Substitutions in an antibody Fv directed against cofilin-1B

The Fv covered a mainly helical surface of cofilin-1B from Dictyostelium discoideum, where exposed methionine and isoleucine side chains lay among lysines and small polar residues, bordered by strands and loops. All structures and effects described here were computed, and none was measured experimentally.

Target sequence: MSSGIALAPNCVSTFNDLKLGRKYGGIIYRISDDSKEIIVDSTLPAGCSFDEFTKCLPENECRYVVLDYQYKEEGAQKSKICFVAWCPDTANIKKKMMATSSKDSLRKACVGIQVEIQGTDASEVKDSCFYEKCTKI

Starting Fv: VH: EVQLVQSGAEVKKPGESLKISCKGSGYSFANNGVGWVRQMPGKGLEWMGLILIYDSITEYSPSFQGQVTISADKSITTAYLQWSSLKASDTAMYYCARVIPPFSGSLDSWGQGTLVTVSS VL: DIVMTQTPLSSPVTLGQPASISCRSSQSLLDDYGDYALSWLQQRPGQPPRLLIYEASSRFSGVPDRFSGSGAGTDFTLKISRVEAEDVGVYYCMQSYESPYTFGGGTKVEIK

Backbone model:
């Protein structure tokens, strides 16, 4: 039995718009209400602040996020494409199951992700968490 | 073919530690969960908790919270149930089962069981 | 925790006759996706449990069609249209709507 749900037609093209076109600063994905697809929920503008990103993380729902994380290292402006699996402790078990089982299909389709972050509460998705992972190669 | 193969029966004394295993094969281990179920002699089934493998998300029944640890190793497709200090009341059959998200988290494949006997 | 109440506790049945097992949950098992998170398990003597029915009415692969599940909301039924000798065992309903999962107390089916 395959765990995979389909990716909606625009999941990969929206990712490539971020990666190759630098059109977006972030992409919020979710599982559709009928549980058949991963869909693009919303996008964040190029140059979005870290706070704008964290405000998109619902308290009781799971999301996947592709974030073009901007940071400075030794005075130089840098960026890395991060894949964030937001699966808060307060989401119900069915939502956690669906998000966990579907993650691999989206992750593999997003060719070029440099850093992965898993978050179950706000302390795991702080700016410092991204900075630490991004500066480790 | 989907299979869950559990480690063998254990005879232990109170206060000893124990880690039993459940090896899955024939399916995408990482995209599913493993649940643990206790059956005391002559009794019904009791839910202990689960692990959603990909992200290592665990949830425990309140009766077992703090009493056992559920974990997994994706590289060898194996889930574990672990006690730091066994009690005589832990004597039971322990089953692992695959938690399958598309079927509303039903338990569609079961291990053969591991009998744990704890006696002084 | 969702309480699962199963009746009867014992169901002696003449070979070839139907059996019916009832399960009631303390709250609705209809999830956010429109599925009833209710399963039926069979445990034959000396064996691990096996899945018969998932999502209240869907028969699992390899399960004979004499097994059927029905119900909605809080009331669910497992039926065996013609009991065979191999159907002897204990049957459990189980909810997977929320953590912790909970089981019914079991119904022992035996041939009289």
């Amino acid at each position: 039995m395959s765990s995979g749900i389909a990716l909606a037609p625009n999941c990969v093209s929206t990712f490539n718009d971020l990666k190759l076109g630098r059109k977006y600063g972030g992409i919020i994905y979710r599982i559709s209400d009928d549980s058949k697809e991963i869909i693009v929920d919303s996008t964040l503008p190029a140059g979005c602040s870290f706070d704008e990103f964290t405000k998109c993380l619902p308290e009781n729902e799971c999301r996947y996020v592709v974030l073009d994380y901007q940071y400075k290292e030794e005075g130089a402006q840098k960026s890395k494409i991060c894949f964030v699996a937001w699966c808060p402790d307060t989401a119900n078990i069915k939502k956690k199951m669906m998000a966990t089982s579907s993650k691999d299909s989206l992750r593999k389709a997003c060719v070029g992700i440099q850093v992965e972050i898993q978050g179950t509460d706000a302390s795991e998705v702080k700016d410092s968490c991204f900075y630490e992972k991004c500066t480790k190669i | 073919e989907v299979q869950l193969v559990q480690s063998g029966a254990e005879v232990k004394k109170p206060g000893e530690s124990l880690k039993i295993s459940c090896k899955g094969s024939g399916y995408s281990f990482a995209n599913n969960g493993v649940g643990w179920v206790r059956q005391m002699p002559g009794k019904g089934l009791e839910w202990m908790g689960l692990i959603l493998i990909y992200d290592s998300i665990t949830e425990y029944s309140p009766s077992f919270q703090g009493q056992v640890t559920i974990s997994a190793d994706k590289s060898i497709t194996t889930a574990y149930l672990q006690w730091s200090s066994l009690k005589a009341s832990d004597t039971a059959m322990y089953y692992c089962a695959r938690v399958i998200p598309p079927f509303s988290g039903s338990l569609d494949s079961w291990g053969q069981g591991t009998l744990v006997t704890v006696s002084s | 925790d969702i309480v699962m109440t199963q009746t009867p506790l014992s169901s002696p049945v003449t070979l070839g006759q139907p059996a019916s097992i009832s399960c009631r949950s303390s709250q609705s098992l209809l999830d956010d996706y429109g599925d009833y998170a209710l399963s039926w398990l069979q445990q034959r003597p000396g064996q691990p449990p096996r899945l018969l029915i998932y999502e209240a009415s869907s028969r699992f692969s390899g399960v004979p069609d004499r097994f059927s599940g029905s119900g909605a909301g809080t009331d669910f039924t497992l039926k065996i249209s013609r009991v065979e000798a191999e159907d002897v065992g204990v049957y459990y309903c189980m909810q997977s709507y929320e953590s912790p999962y909970t089981f019914g107390g079991g119904t022992k089916v035996e041939i009289k």

Numbering is sequential along each chain; Fv residues carry the prefix VH or VL, and unprefixed residues belong to the target. Each variant was made from the best design at that point, termed the parent, and compared with it.

1. VH G105F weakened predicted binding. The CDR-H3 glycine had only grazed M97, and with phenylalanine the Fv could not be placed reliably on the target. The ring may have lacked room in this parent, although no dependable contacts were available to show this.

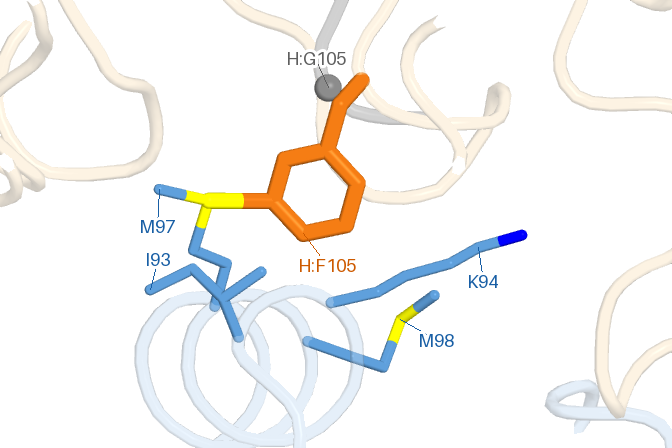
VH G105F is shown with I93, K94, M97 and M98, with the old residue in gray, the new in orange and the target residues in blue. Throughout, dashed lines are the polar contacts of just the one model drawn; the description keeps to bonds found in a majority of the models.

2. With VH N31E + VL D32N + VL Y101W, predicted binding was weaker. VL D32 had formed a salt bridge with K95, which neutral asparagine could not preserve, whereas the other two positions had made only marginal contact. No trustworthy complex emerged, and the three effects could not be separated.

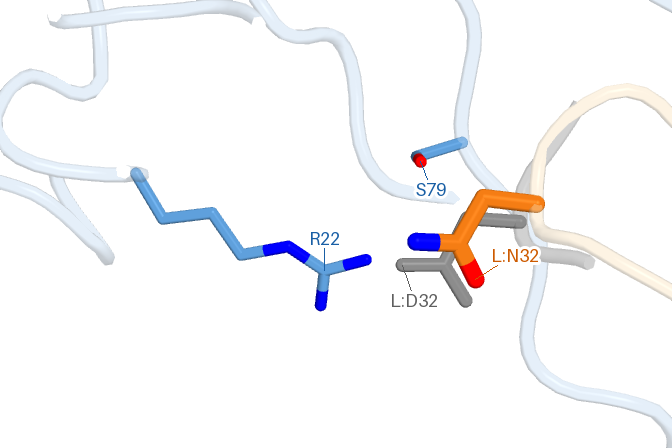
VL D32N is shown with R22 and S79, the parent superimposed on the variant's pose.

3. VH V99L gave weaker predicted binding. The valine, at the base of CDR-H3, had lightly touched M97. Leucine kept the hydrophobic character but changed the length and branching, and it left the binding mode uncertain, so the contacts offered no explanation.

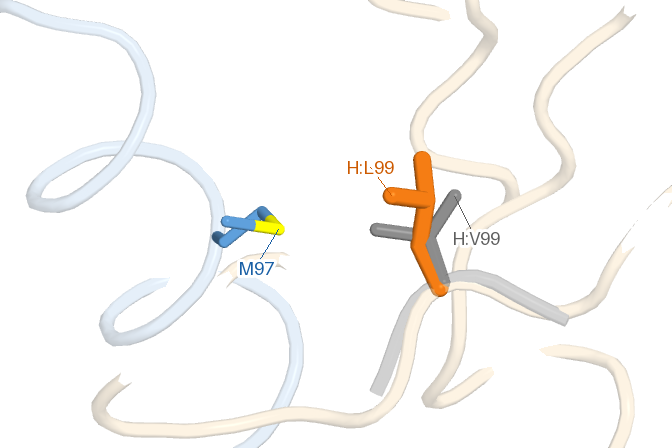
VH V99L is shown with M97.

4. The variant VH L52M + VH V99F + VL D31Y was predicted to bind more weakly. In the parent, VH L52 lay against K96, M97 and T100, and VL D31 paired with K94. The variant had no well-defined orientation; altered packing, added bulk near M97 or loss of the salt bridge could each have contributed.

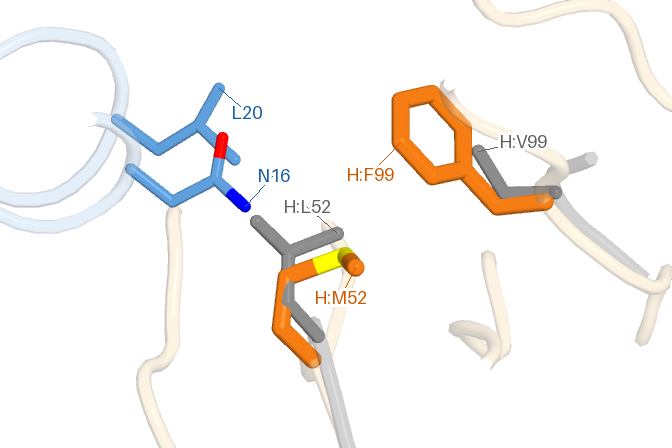
VH L52M + VH V99F is shown with N16 and L20, the parent overlaid on the variant's pose.

5. Predicted binding weakened with VH Y54R + VL E98V. VH Y54 had rested against T100, K103 and D104 and hydrogen-bonded to D104, while VL E98 scarcely reached I93. Exchanging the aromatic ring for a positive charge near K103 was plausibly unfavorable, but neither substitution was tested alone and the modelled complex was unreliable.

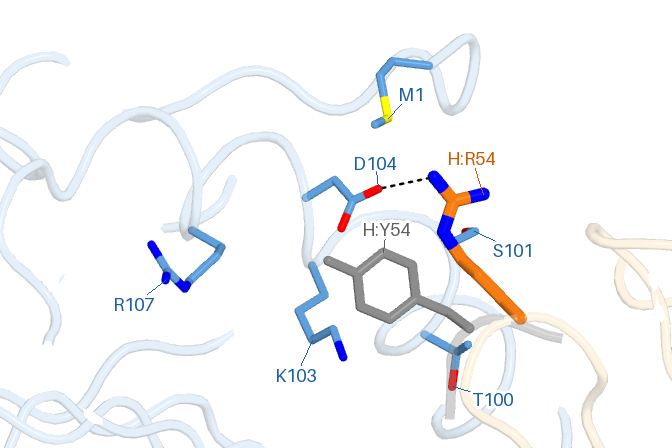
VH Y54R is shown with T100, K103, D104 and R107.

6. VH N32Y + VH I57D + VH G105F made predicted binding much stronger, and this variant replaced the starting Fv as parent. VH Y32 met S101, where asparagine had made no stable contact, and VH F105 lay against K94 and M97. Whereas VH I57 had touched C87, the aspartate contacted I93 and formed a salt bridge with K96. The Fv also shifted: VH N31 gained backbone hydrogen bonds with T100 and S101, VH Y54 left K103 and D104, and VH D55 lost its salt bridge with K103. Because VH G105F alone had been unfavorable, its effect apparently depended on the accompanying substitutions, and no single one could be credited.

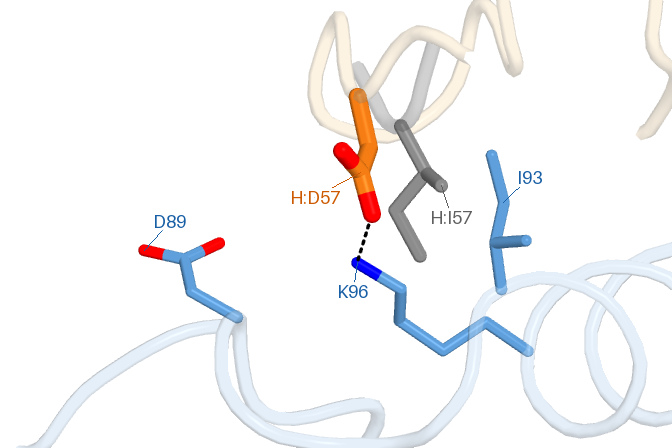
VH I57D is shown with D89, I93 and K96, the parent superimposed on the variant's pose.

7. For VH N31E + VH D55K, predicted binding was much weaker. VH N31 had engaged T100 and S101, and VH D55, although close to the like-charged D89, had paired with K96. Lysine might have complemented D89 but would be expected to repel K96, and glutamate might have disturbed the close approach of CDR-H1. Without a credible pose, both explanations remained tentative.

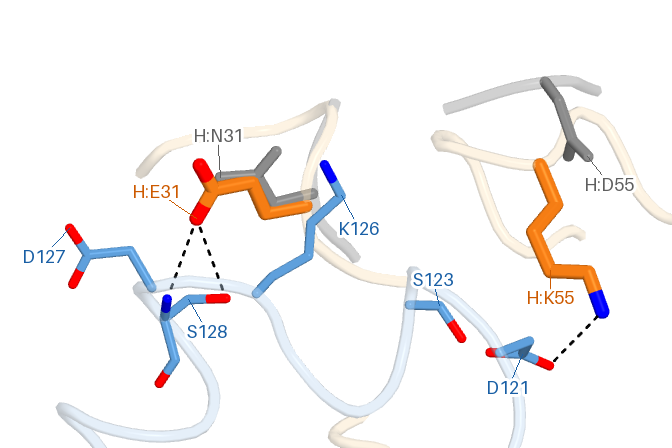
VH N31E + VH D55K is shown with D121, K126 and D127, the parent overlaid on the variant's pose.

8. VL Y33S strengthened predicted binding and was carried forward. The CDR-L1 tyrosine had leaned on the loop residues D34 and S35. Serine instead hydrogen-bonded to the backbone of D34 and, through its own backbone, to K36. A small side chain probably allowed the two polar loops to fit together more closely.

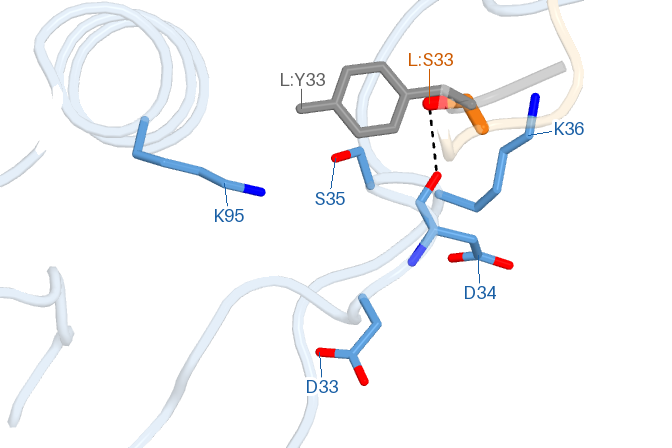
VL Y33S is shown with D34, S35 and K36.

9. VH V34I left predicted binding essentially unchanged and was not retained. Neither side chain made persistent contact with the target. Contacts appeared elsewhere, including a hydrogen bond from VH Y54 to the backbone of G119, but brought no net advantage.

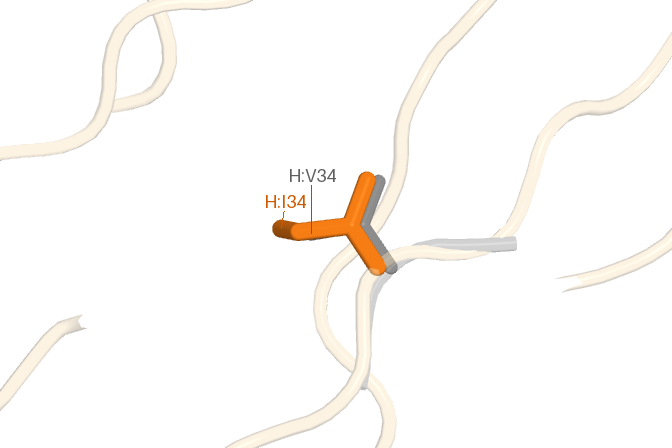
VH V34I is shown, with no target residue near enough to be drawn.

10. With VH S28T + VL S96T, predicted binding was comparable to that of the parent, which was kept. Both positions remained peripheral, near D104 and K94 respectively, so the added methyl groups apparently had little to bury. Elsewhere, gains such as VH P102 against M98 accompanied losses such as VH F105 against the same methionine.

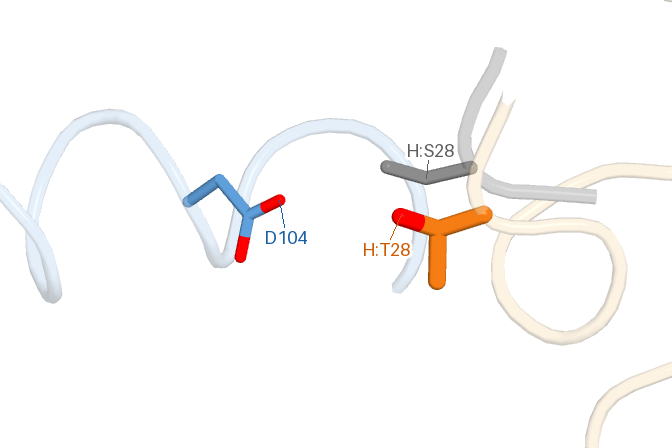
VH S28T is shown with D104.

11. VH S28T + VH G33A gave slightly stronger predicted binding, and the variant became the parent. VH T28 still only brushed D104, but VH A33 settled against M97, which glycine had hardly reached, and VH P102 gained contact with M98. Filling a small gap beside M97 was the likelier explanation, although the alanine was not tested alone.

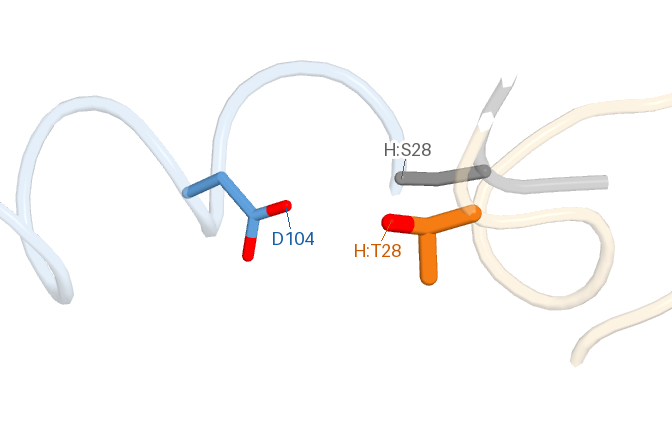
VH S28T is shown beside D104.

12. Predicted binding was much weaker with VH P101Q + VH P102E + VL Y97F. VH Q101 kept the proline's contacts with M97, M98 and S101 and added hydrogen bonds, whereas VH E102 lost contact with M98. VL F97 preserved the backbone hydrogen bond to K94. Elsewhere, hydrogen bonds from VH N31 to S101 and from VH Y54 to A85 disappeared. Replacing both prolines may have loosened CDR-H3 while bringing polar groups to a nonpolar patch.

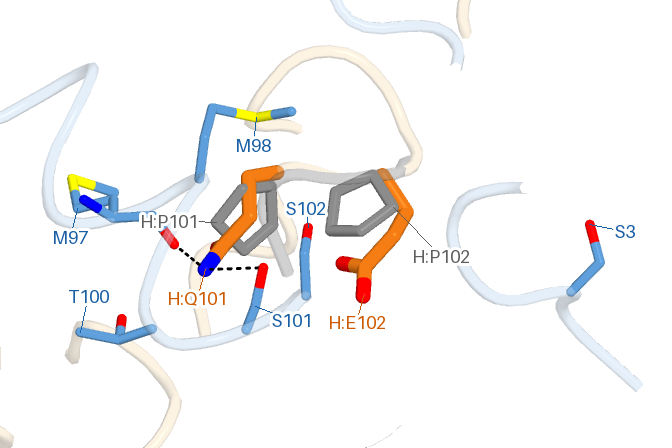
VH P101Q + VH P102E is shown with S3, M97, M98 and S101.

13. VH D55Y + VL S33Y resulted in weaker predicted binding. VH Y55 exchanged the salt bridge with K96 for packing against C87, Q118 and T120, and the neighboring VH Y54 lost its contacts with A85 and C87. VL Y33 returned to D34 and S35, giving up the hydrogen bond to K36. This reversal of variant 8 probably contributed, leaving the separate effect of VH D55Y uncertain.

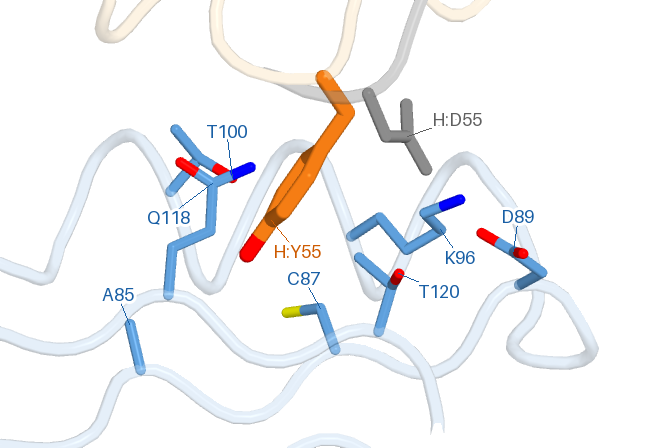
VH D55Y is shown with C87, K96, Q118 and T120.

14. The VH Y54P variant was predicted to bind much more weakly. Tyrosine had spanned C87, T100 and Q118, hydrogen-bonding to the backbone of A85 and, through its own backbone, to Q118. Proline retained only the contact with T100, and VH N31 lost its hold on that residue. Lacking the aromatic ring, hydroxyl and backbone NH, proline presumably could not bridge the helix and adjacent strands.

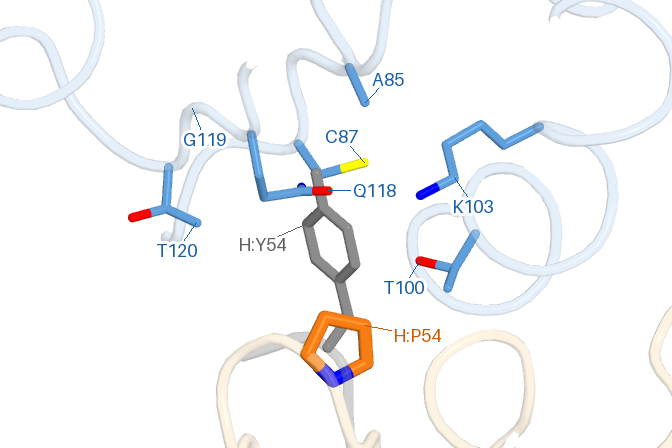
VH Y54P is shown with A85, C87, T100 and Q118.

15. VH P101N weakened predicted binding. Asparagine hydrogen-bonded to S101 and the backbone of M97, yet neither it nor VH P102 remained against M98. As with glutamine in variant 12, new hydrogen bonds accompanied a poorer outcome, suggesting that proline's rigidity and nonpolar surface mattered more here.

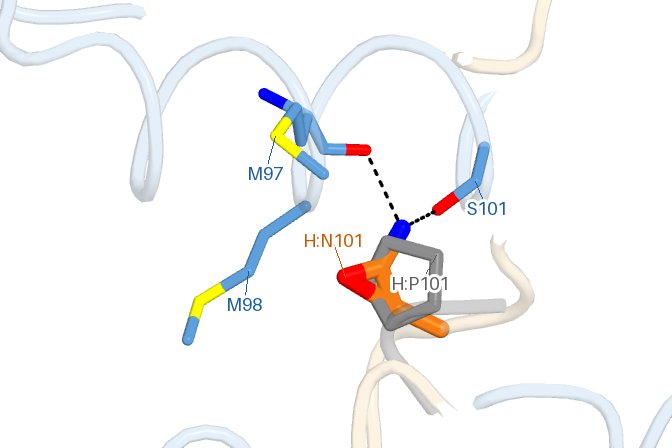
VH P101N is shown with M97, M98 and S101.

The best design overall was variant 11, carrying VH S28T + VH N32Y + VH G33A + VH I57D + VH G105F + VL Y33S. Its predicted binding was much stronger than that of the starting Fv, and its interface was modelled with confidence.

Final Fv: VH: EVQLVQSGAEVKKPGESLKISCKGSGYTFANYAVGWVRQMPGKGLEWMGLILIYDSDTEYSPSFQGQVTISADKSITTAYLQWSSLKASDTAMYYCARVIPPFSFSLDSWGQGTLVTVSS VL: DIVMTQTPLSSPVTLGQPASISCRSSQSLLDDSGDYALSWLQQRPGQPPRLLIYEASSRFSGVPDRFSGSGAGTDFTLKISRVEAEDVGVYYCMQSYESPYTFGGGTKVEIK

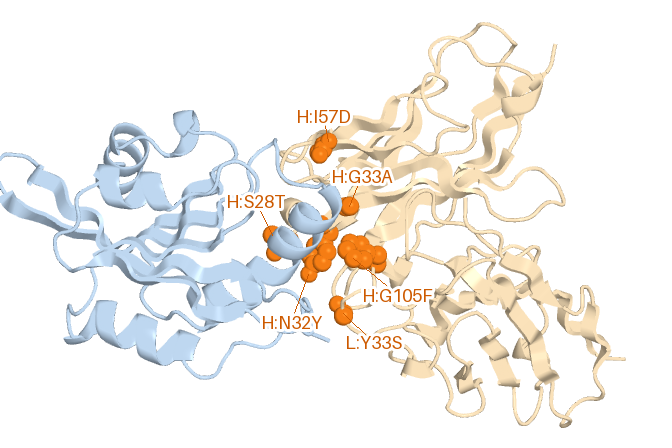
The final complex is shown with the target in pale blue, the Fv in pale orange and the side chains that differ from the start as orange spheres.

Taken together, the predictions favored a nonpolar cover over M97 and M98, supplied by a small alanine at VH 33, aliphatic residues at VH 50, VH 52 and VH 99, prolines at VH 101 and VH 102, and phenylalanine at VH 105. That phenylalanine was favored only when introduced with VH Y32, against S101, and VH D57. Around this core, the preferred design had aspartates at VH 55 and VH 57 facing K96, tyrosine at VH 54 reaching A85 and Q118, and VH N31 making backbone hydrogen bonds with the helix. At the edge, a small polar residue at VL 33 and the acidic VL D35 engaged K36. The predictions disfavored proline at VH 54, polar replacements for the CDR-H3 prolines, tyrosine at VL 33, and combinations that removed the negative charge at VH 55.